Sequence changes in a nanobody against a DUF6922 domain-containing protein

The target is a DUF6922 domain-containing protein from the Parcubacteria group, possibly one domain of it: MKRKTMVSKKQLPEIFRPFLWWAKWGDLDVEVDKEDIIVSAVNEGSLSHWRWLIGMYGKDTIRKVLENRLASEFHPESRSLAKAIFSLSGFRHARESIH
The starting binder is a nanobody of 126 residues, numbered here sequentially along the chain: EVQLVESGGGLVQAGDSLRLSCTASGRTSSDYLTAWFRQAPGKEREFVSVIVPFLGYTDYADSVRGRFSISADSAKNTVYLQMNSLKPEDTAVYYCAVSTRVSLFGGLKPSEVDHWGQGTQVTVSS

In silico complex, binder last:
């Protein structure tokens, strides 16, 4: 949405910068890059990052994103905590393994 | 810096209840989790319970699950540990602890604690 992206007040807090090294900081958009931000923060973030995520996206949105991601994208500890906090039914299963 | 003051310890009989309090002051943050640890004589400090209020998350060591209950009063910067059905094996110094870490699986480790309180003694006589 042009108006939403034009409201540059939706920037990531600086606390996110150290673990989003893979991105050009000035180009990150909280809506366009939502899934990558969520996955990175769930894996690497502290409680400050989780607070911001929940305030920004809401638990339901985060749950839906995580349920569509493979378990292998997350550290084991992050999987367990995310399941408890966001009430995940589970992570995405590989639809069919093709050998 | 945050400072933690525990209170509510004492001598009780087996089967009794106690409520411990941990009040935080100084540079407090809603981004801290709060945990209780305990250390019995001759043993290592062990995890008891954790609360992360903004997540609605609590957890307990298996040895206290169903008997202990952790809660928070954010307006008072205070976390409580309600200890019911106390047993002699619950005798220990109980420590309040805070951390910003999210590695909570299997309980918080002592090495992950950012700040410790001074501890409060709980003694349960048989």
């Amino acid at each position: 949405m042009k108006r939403k992206t034009m409201v540059s007040k939706k920037q990531l807090p600086e606390i996110f910068r150290p673990f989003l090294w893979w991105a050009k900081w000035g180009d990150l958009d909280v809506e366009v890059d939502k899934e990558d931000i969520i996955v990175s923060a769930v894996n690497e973030g502290s409680l400050s990052h989780w607070r911001w995520l929940i305030g920004m996206y809401g638990k339901d949105t985060i749950r839906k994103v995580l349920e569509n991601r493979l378990a292998s994208e997350f550290h084991p500890e992050s999987r367990s905590l995310a399941k408890a906090i966001f009430s995940l039914s589970g992570f995405r299963h590989a639809r069919e393994s093709i050998h | 810096e945050v400072q933690l003051v525990e209170s509510g310890g004492g001598l009780v009989q087996a089967g009794d209840s106690l409520r411990l309090s941990c009040t935080a002051s100084g540079r407090t943050s809603s981004d801290y989790l709060t945990a209780w640890f305990r250390q019995a004589p001759g043993k290592e400090r062990e995890f008891v319970s954790v609360i992360v209020p903004f997540l609605g998350y609590t957890d307990y060591a298996d040895s206290v699950r169903g008997r202990f209950s952790i809660s928070a009063d954010s307006a008072k910067n205070t976390v409580y540990l309600q200890m019911n059905s106390l047993k002699p094996e619950d005798t220990a110094v109980y420590y309040c602890a805070v951390s910003t870490r999210v590695s909570l699986f299997g309980g918080l480790k002592p090495s992950e604690v950012d700040h410790w309180g001074q501890g409060t003694q709980v003694t349960v006589s048989s």

The target site is mostly helical. Leu47, Ser48, Trp50, Arg51, Leu81 and Ile85 lie in helices, with Glu77 and Ser80, while Gly45 and Ser46 sit in a loop. It thus combines greasy patches with a positive charge at Arg51 and a negative one at Glu77. In the starting binder, CDR1 places Ser30 and Asp31 at Arg51 and Ser48, and Leu33 against Leu47. CDR2 covers Leu47 with Val52 and Phe54, and reaches Ile85 with Leu55 and Tyr57. CDR3 pairs Thr100 with Leu47 backbone to backbone, rests Val102 on Ser46, Leu47 and Trp50, and sets Phe105 by Glu77 and Ser80. Structures and binding outcomes alike are a prediction model's estimates, not laboratory measurements. Each round changes the best design so far, called the parent.

Round 1 tests L55W in CDR2. The predicted effect on target engagement is a large reduction relative to the parent, which stays the starting design. Leu55 is the binder's contact with the target's Ile85, a small greasy match. With Trp55 the model cannot place the side chain reliably, so no new contact can be described. The much larger indole may simply be too bulky for the space Leu55 fills.

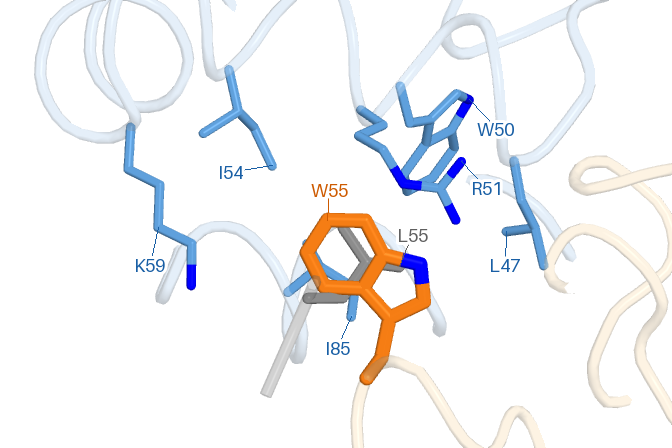
Close-up of L55W, with the old side chain in gray, the new one in orange and target residues, including Arg51, Ile54 and Ile85, in blue. These views use one predicted model apiece and draw its polar contacts as dashes; the text goes by what most predictions agree on, which may be fewer bonds.

Round 2 takes L33D, in CDR1. The bottom line is much poorer predicted binding, and the parent is kept. Leu33 lies against the target's Leu47, one nonpolar side chain on another. Asp33 has no dependable modelled position. A likely reason is that a charged carboxylate gains nothing from a greasy neighbor like Leu47 and pays to leave water.

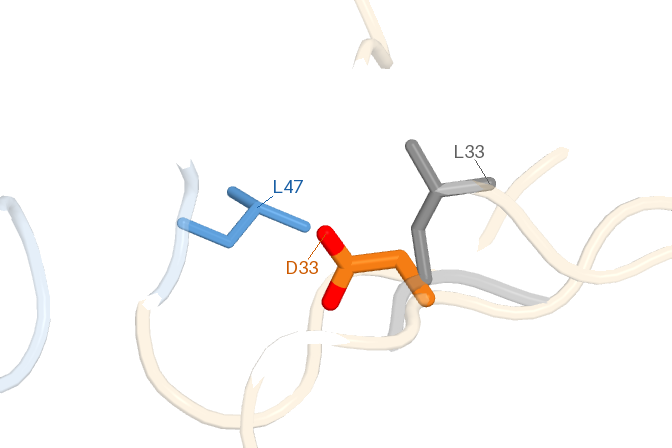
Close-up of L33D laid onto the earlier design's pose, with the target's Leu47.

Round 3 turns to D31N, also in CDR1. Once it is introduced, the predicted interaction weakens, and the parent stands. Asp31 forms a salt bridge with the target's Arg51 and a hydrogen bond with Ser48. Asn31 is nearly the same size but neutral, and its placement is too uncertain to read contacts from. The loss fits the missing negative charge, without which no salt bridge to Arg51 is possible.

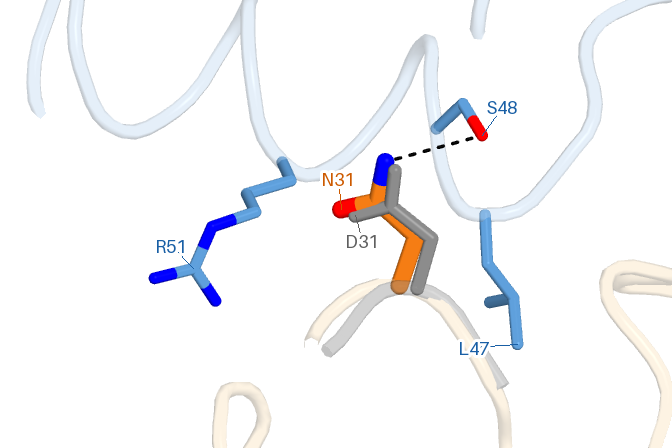
Close-up of D31N, with the target's Leu47, Ser48 and Arg51.

Round 4 is V102T, in CDR3. The mutant is predicted to bind the target about as the parent does, and it is not carried forward. Val102 touches the target's Ser46, Leu47 and Trp50. Thr102 keeps all three and adds a hydrogen bond from its side chain to the backbone of Gly45. Thr is close to Val in size but more polar, so the new bond may do little more than repay the cost of burying a hydroxyl.

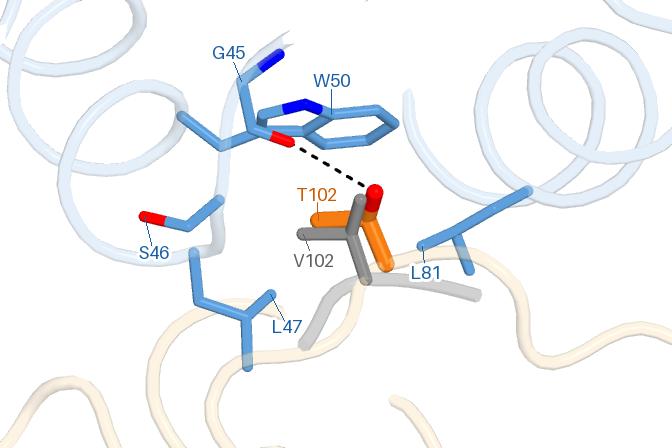
Close-up of V102T, with target residues including Gly45, Ser46, Leu47 and Trp50.

Round 5 examines R101T, next door in CDR3. Placed in the parent, this swap is predicted to shift binding favorably, and it becomes the new parent. The contacts at the position itself explain little, since Arg101 and Thr101 both only graze the target's Leu47. Nearby, Val102 now also reaches Leu81, while Phe105 loses Ser80. Shedding a long, charged side chain that has no partner may help, but the contacts do not settle it.

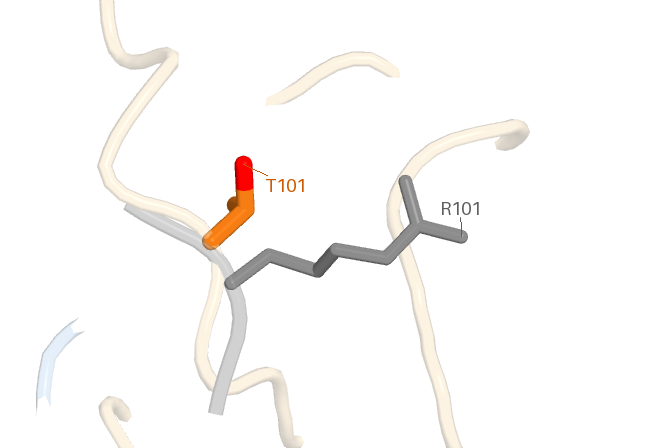
Close-up of R101T, where no target residue is near enough to be drawn.

Round 6 joins F54D in CDR2 with T100W in CDR3. A binder given F54D/T100W will likely bind the target far worse, so the parent is unchanged. Phe54 covers the target's Leu47 and Arg51, and Thr100 shares a backbone-to-backbone hydrogen bond with Leu47. Neither new residue is placed with confidence. Asp54 gives up an aromatic face beside Leu47, which may well hurt, but the pair is tested only together and the damage cannot be divided between them.

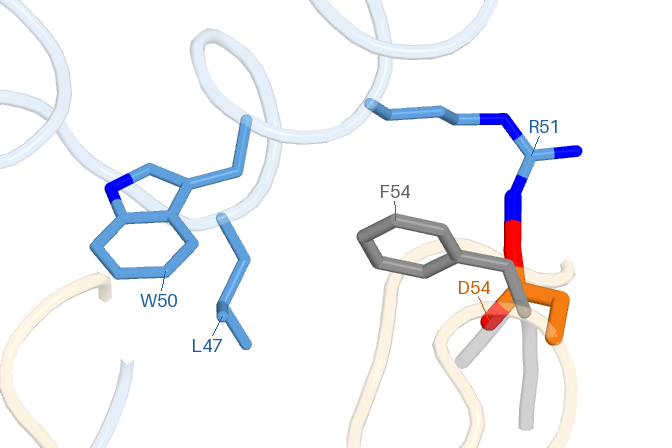
Close-up of F54D, with the target's Leu47, Trp50 and Arg51.

Round 7 returns to V102T, now in a parent that carries Thr101. The predicted effect on target engagement is an improvement relative to the parent, and the swap is carried forward. Val102 here touches the target's Ser46, Leu47, Trp50 and Leu81. Thr102 holds all four and again bonds through its side chain to the backbone of Gly45, while Phe105 regains Ser80. The added bond at no loss of contact is a plausible reason for the gain. Why the same swap made no clear difference beside Arg101 is not evident from the contacts.

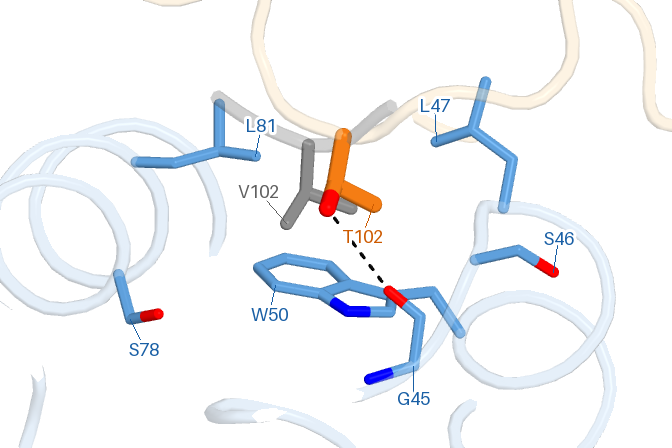
Close-up of V102T in the Thr101 parent, with target residues including Gly45, Ser46, Leu47, Trp50 and Leu81.

Round 8 repeats L55W in this newer parent. The bottom line is much poorer predicted binding, and the parent remains. This time the side chain is placed: Leu55 touches only the target's Ile85, whereas Trp55 touches Arg51, Ile54 and Ile85. Around it, however, Phe54 loses Leu47, Tyr57 loses Ile85, and Phe105 trades Ser80 for Glu77, which Ser103 also meets. The extra bulk probably costs more by disturbing its neighbors than its own contacts return.

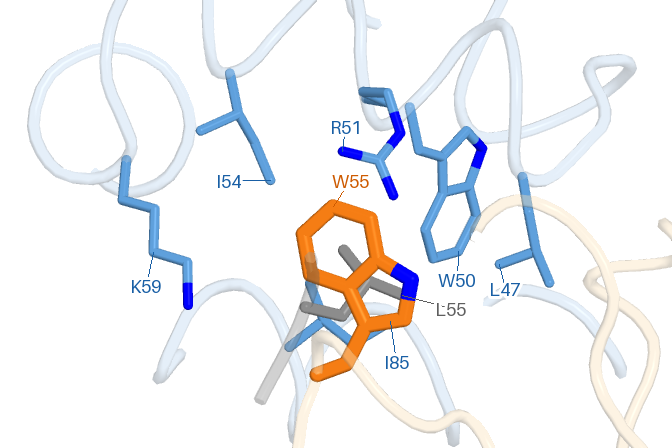
Close-up of L55W in the newer parent, with target residues including Arg51, Ile54 and Ile85.

Round 9 is F105D, in CDR3. Once it is introduced, the predicted interaction persists essentially unaltered, and the parent is retained. Phe105 lies on the target's Ser80 and Leu81. Asp105 drops Leu81 but stays on Ser80 and hydrogen-bonds to it. Asp31 also meets Arg51 more closely, Tyr57 meets Ala84 and Ser103 meets Glu77. The polar bond may compensate for the lost aromatic surface.

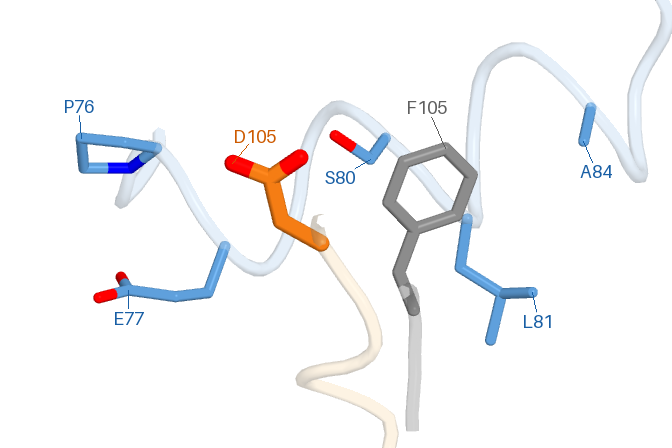
Close-up of F105D, with target residues including Glu77, Ser80 and Leu81.

Round 10 pairs V52I in CDR2 with S103K in CDR3. The double mutant should bind the target more avidly than the parent, by prediction, and it becomes the new parent. Val52 touches the target's Leu47, and the longer Ile52 reaches Leu81 as well. Ser103 scarcely meets Glu77, while Lys103 lies against it. Asp31 gains contact with Leu47 and Arg51 and a backbone hydrogen bond to Ser48, as Ser30 gives up its bonds to Arg51 and Phe105 leaves Ser80. More greasy surface and a positive charge near Glu77 both suit the site, but the round does not say which swap matters.

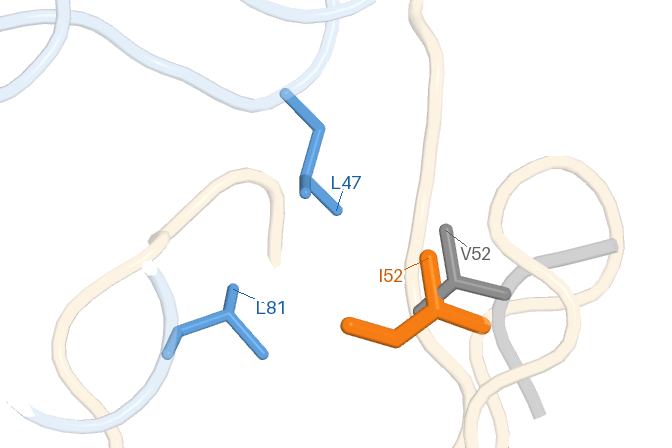
Close-up of V52I, with the target's Leu47 and Leu81.

Round 11 makes I52T at the same CDR2 position. Placed in the parent, it is predicted to shift binding strongly in the unfavorable direction, and the parent is kept. Ile52 rests on the target's Leu47 and Leu81, and Thr52 holds no lasting contact with either. Ser30 recovers its hydrogen bonds to Arg51, while Asp31 loses its backbone bond to Ser48. Thr is shorter and more polar than Ile, a poor exchange between two leucines.

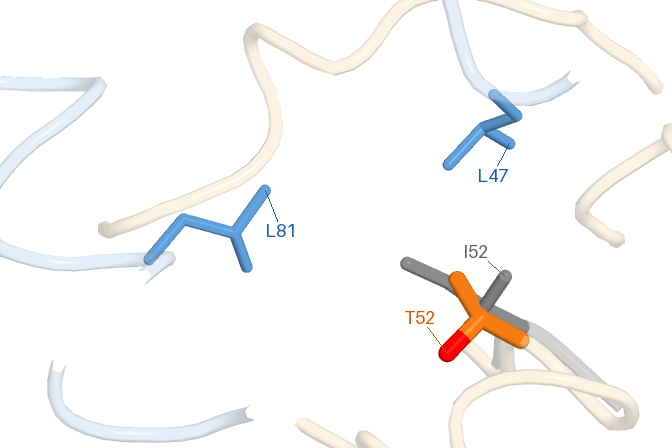
Close-up of I52T, with the target's Leu47 and Leu81.

Round 12 tries S30D, in CDR1. A binder given this swap will likely bind the target no differently, and the parent stays. Ser30 sits at the margin of the target's Ser48, and Asp30 does the same. The added negative charge finds no recorded partner, which may be why it changes so little.

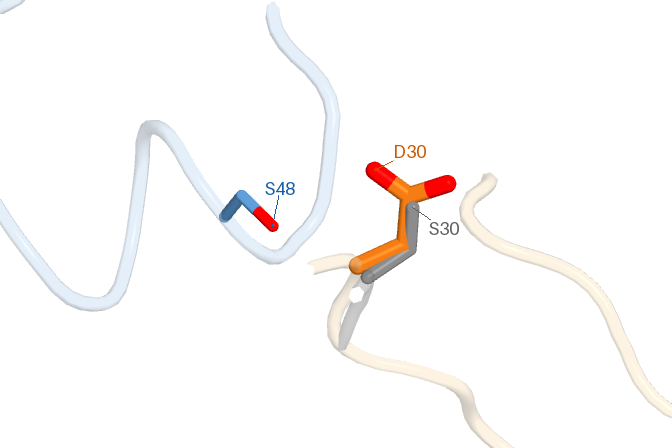
Close-up of S30D, with the target's Ser48.

Round 13 is F105Y, in CDR3. The predicted effect on target engagement is comparable to the parent, which is not replaced. Phe105 and Tyr105 both lie against the target's Glu77. The aromatic ring is preserved, and the extra hydroxyl makes no recorded hydrogen bond, so a similar result is reasonable.

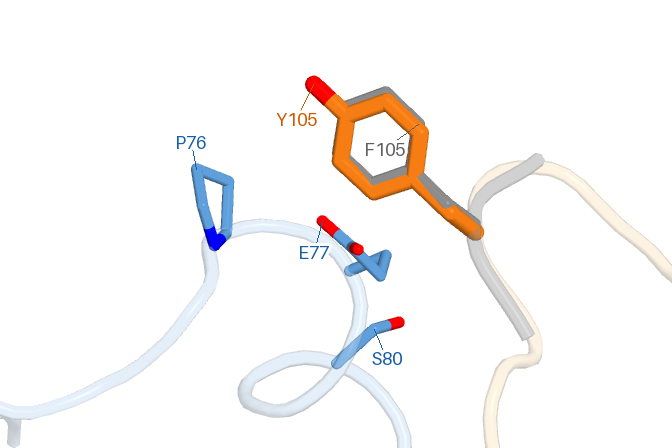
Close-up of F105Y, with the target's Pro76, Glu77 and Ser80.

Round 14 combines L104V and F105L, neighbors in CDR3. The bottom line is poorer predicted binding, and the parent remains. Val104 keeps Leu104's contact with the target's Leu81. Leu105 leaves Glu77 for Ser80 and Leu81. In CDR1, Asp31 loses its contacts with Leu47 and Arg51 and its backbone bond to Ser48, though Ser30 regains its bonds to Arg51. The weakened hold of Asp31 may contribute, but the two swaps cannot be separated.

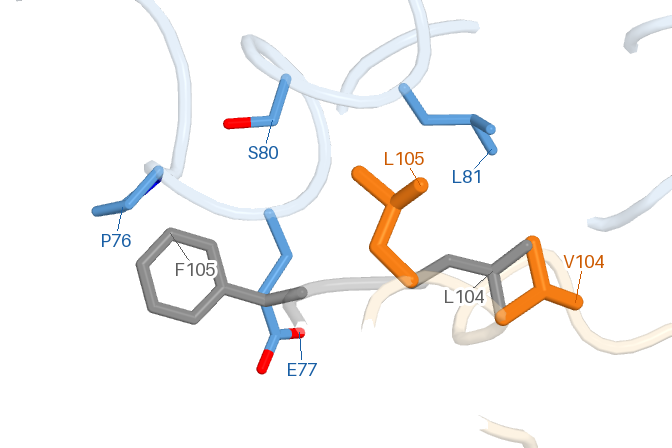
Close-up of L104V/F105L, with the target's Pro76, Glu77, Ser80 and Leu81.

Round 15 brings together F54L in CDR2 and T102S in CDR3. Once both are introduced, the predicted interaction weakens greatly, and the parent is kept. Leu54 still covers the target's Leu47 and Arg51, as Phe54 did. Thr102, by contrast, touches Ser46, Leu47, Trp50 and Leu81 and bonds to the backbone of Gly45, whereas Ser102 only skims Ser46. The whole binder shifts on the target, and Asp31 loses its hydrogen bonds to Ser48. Ser lacks the methyl group of Thr, which may loosen this spot, yet the share of each swap is unknown.

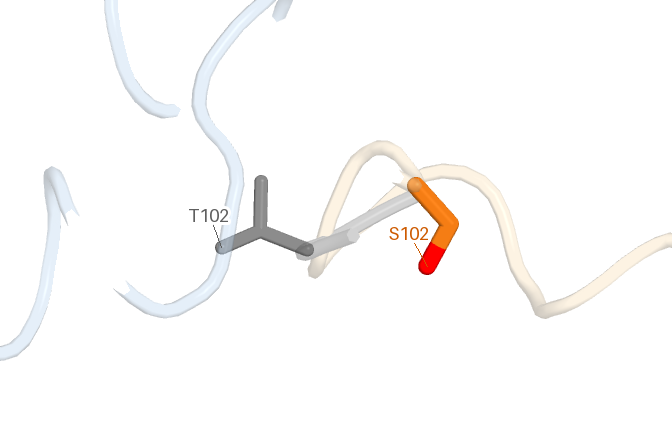
Close-up of T102S, with the old binder laid onto the new pose and no target residue near enough to be drawn.

Round 16 is S30R, in CDR1. The mutant is predicted to bind the target just about as the parent does, and it is not carried forward. Ser30 merely brushes the target's Ser48. Arg30 lies against Arg51 and forms a backbone hydrogen bond to it, but Asp31 loses its own backbone bond to Ser48. Two positive charges now sit close together, and their repulsion may cancel what the new contact offers.

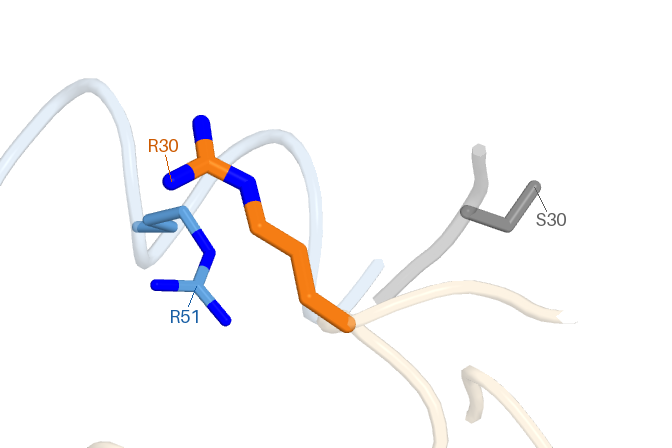
Close-up of S30R, with the old binder laid onto the new pose and the target's Arg51.

The best design overall is therefore the parent set in round 10, which differs from the starting binder by V52I/R101T/V102T/S103K and is predicted to bind far better than it: EVQLVESGGGLVQAGDSLRLSCTASGRTSSDYLTAWFRQAPGKEREFVSVIIPFLGYTDYADSVRGRFSISADSAKNTVYLQMNSLKPEDTAVYYCAVSTTTKLFGGLKPSEVDHWGQGTQVTVSS

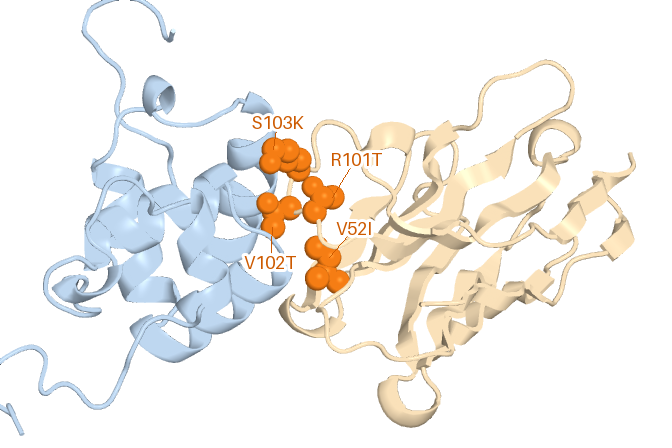
The whole final complex, with the target in pale blue, the binder in pale orange and the side chains that differ from the start as orange spheres.

For this target, the predictions favor a greasy center framed by well-placed charges. Leu47 and Leu81 want nonpolar side chains: an aliphatic residue at position 52, where Thr fails, and Leu at 33, where Asp fails. Position 55 favors a compact Leu against Ile85, since Trp does badly in two different parents. Asp31 should keep its negative charge for Arg51. At 102, Thr is favored beside Thr101, with its bond to Gly45 and its contacts with the leucines and Trp50. Thr is also preferred to Arg at 101, for reasons the contacts leave open.

Other lessons carry more doubt. Lys103 suits Glu77 by charge, but it is tested only with V52I. Phe54 and Thr100 look worth keeping, though their swaps always come in pairs, as does the change from Thr102 to Ser. Position 105 accepts Phe, Tyr or Asp with little predicted change, and its Leu variant is tested only with L104V. Position 30 tolerates Ser, Asp or Arg, so it offers little leverage. What the predictions advise against is charge facing Leu47, excess bulk near Ile85, and the loss of the acid that meets Arg51.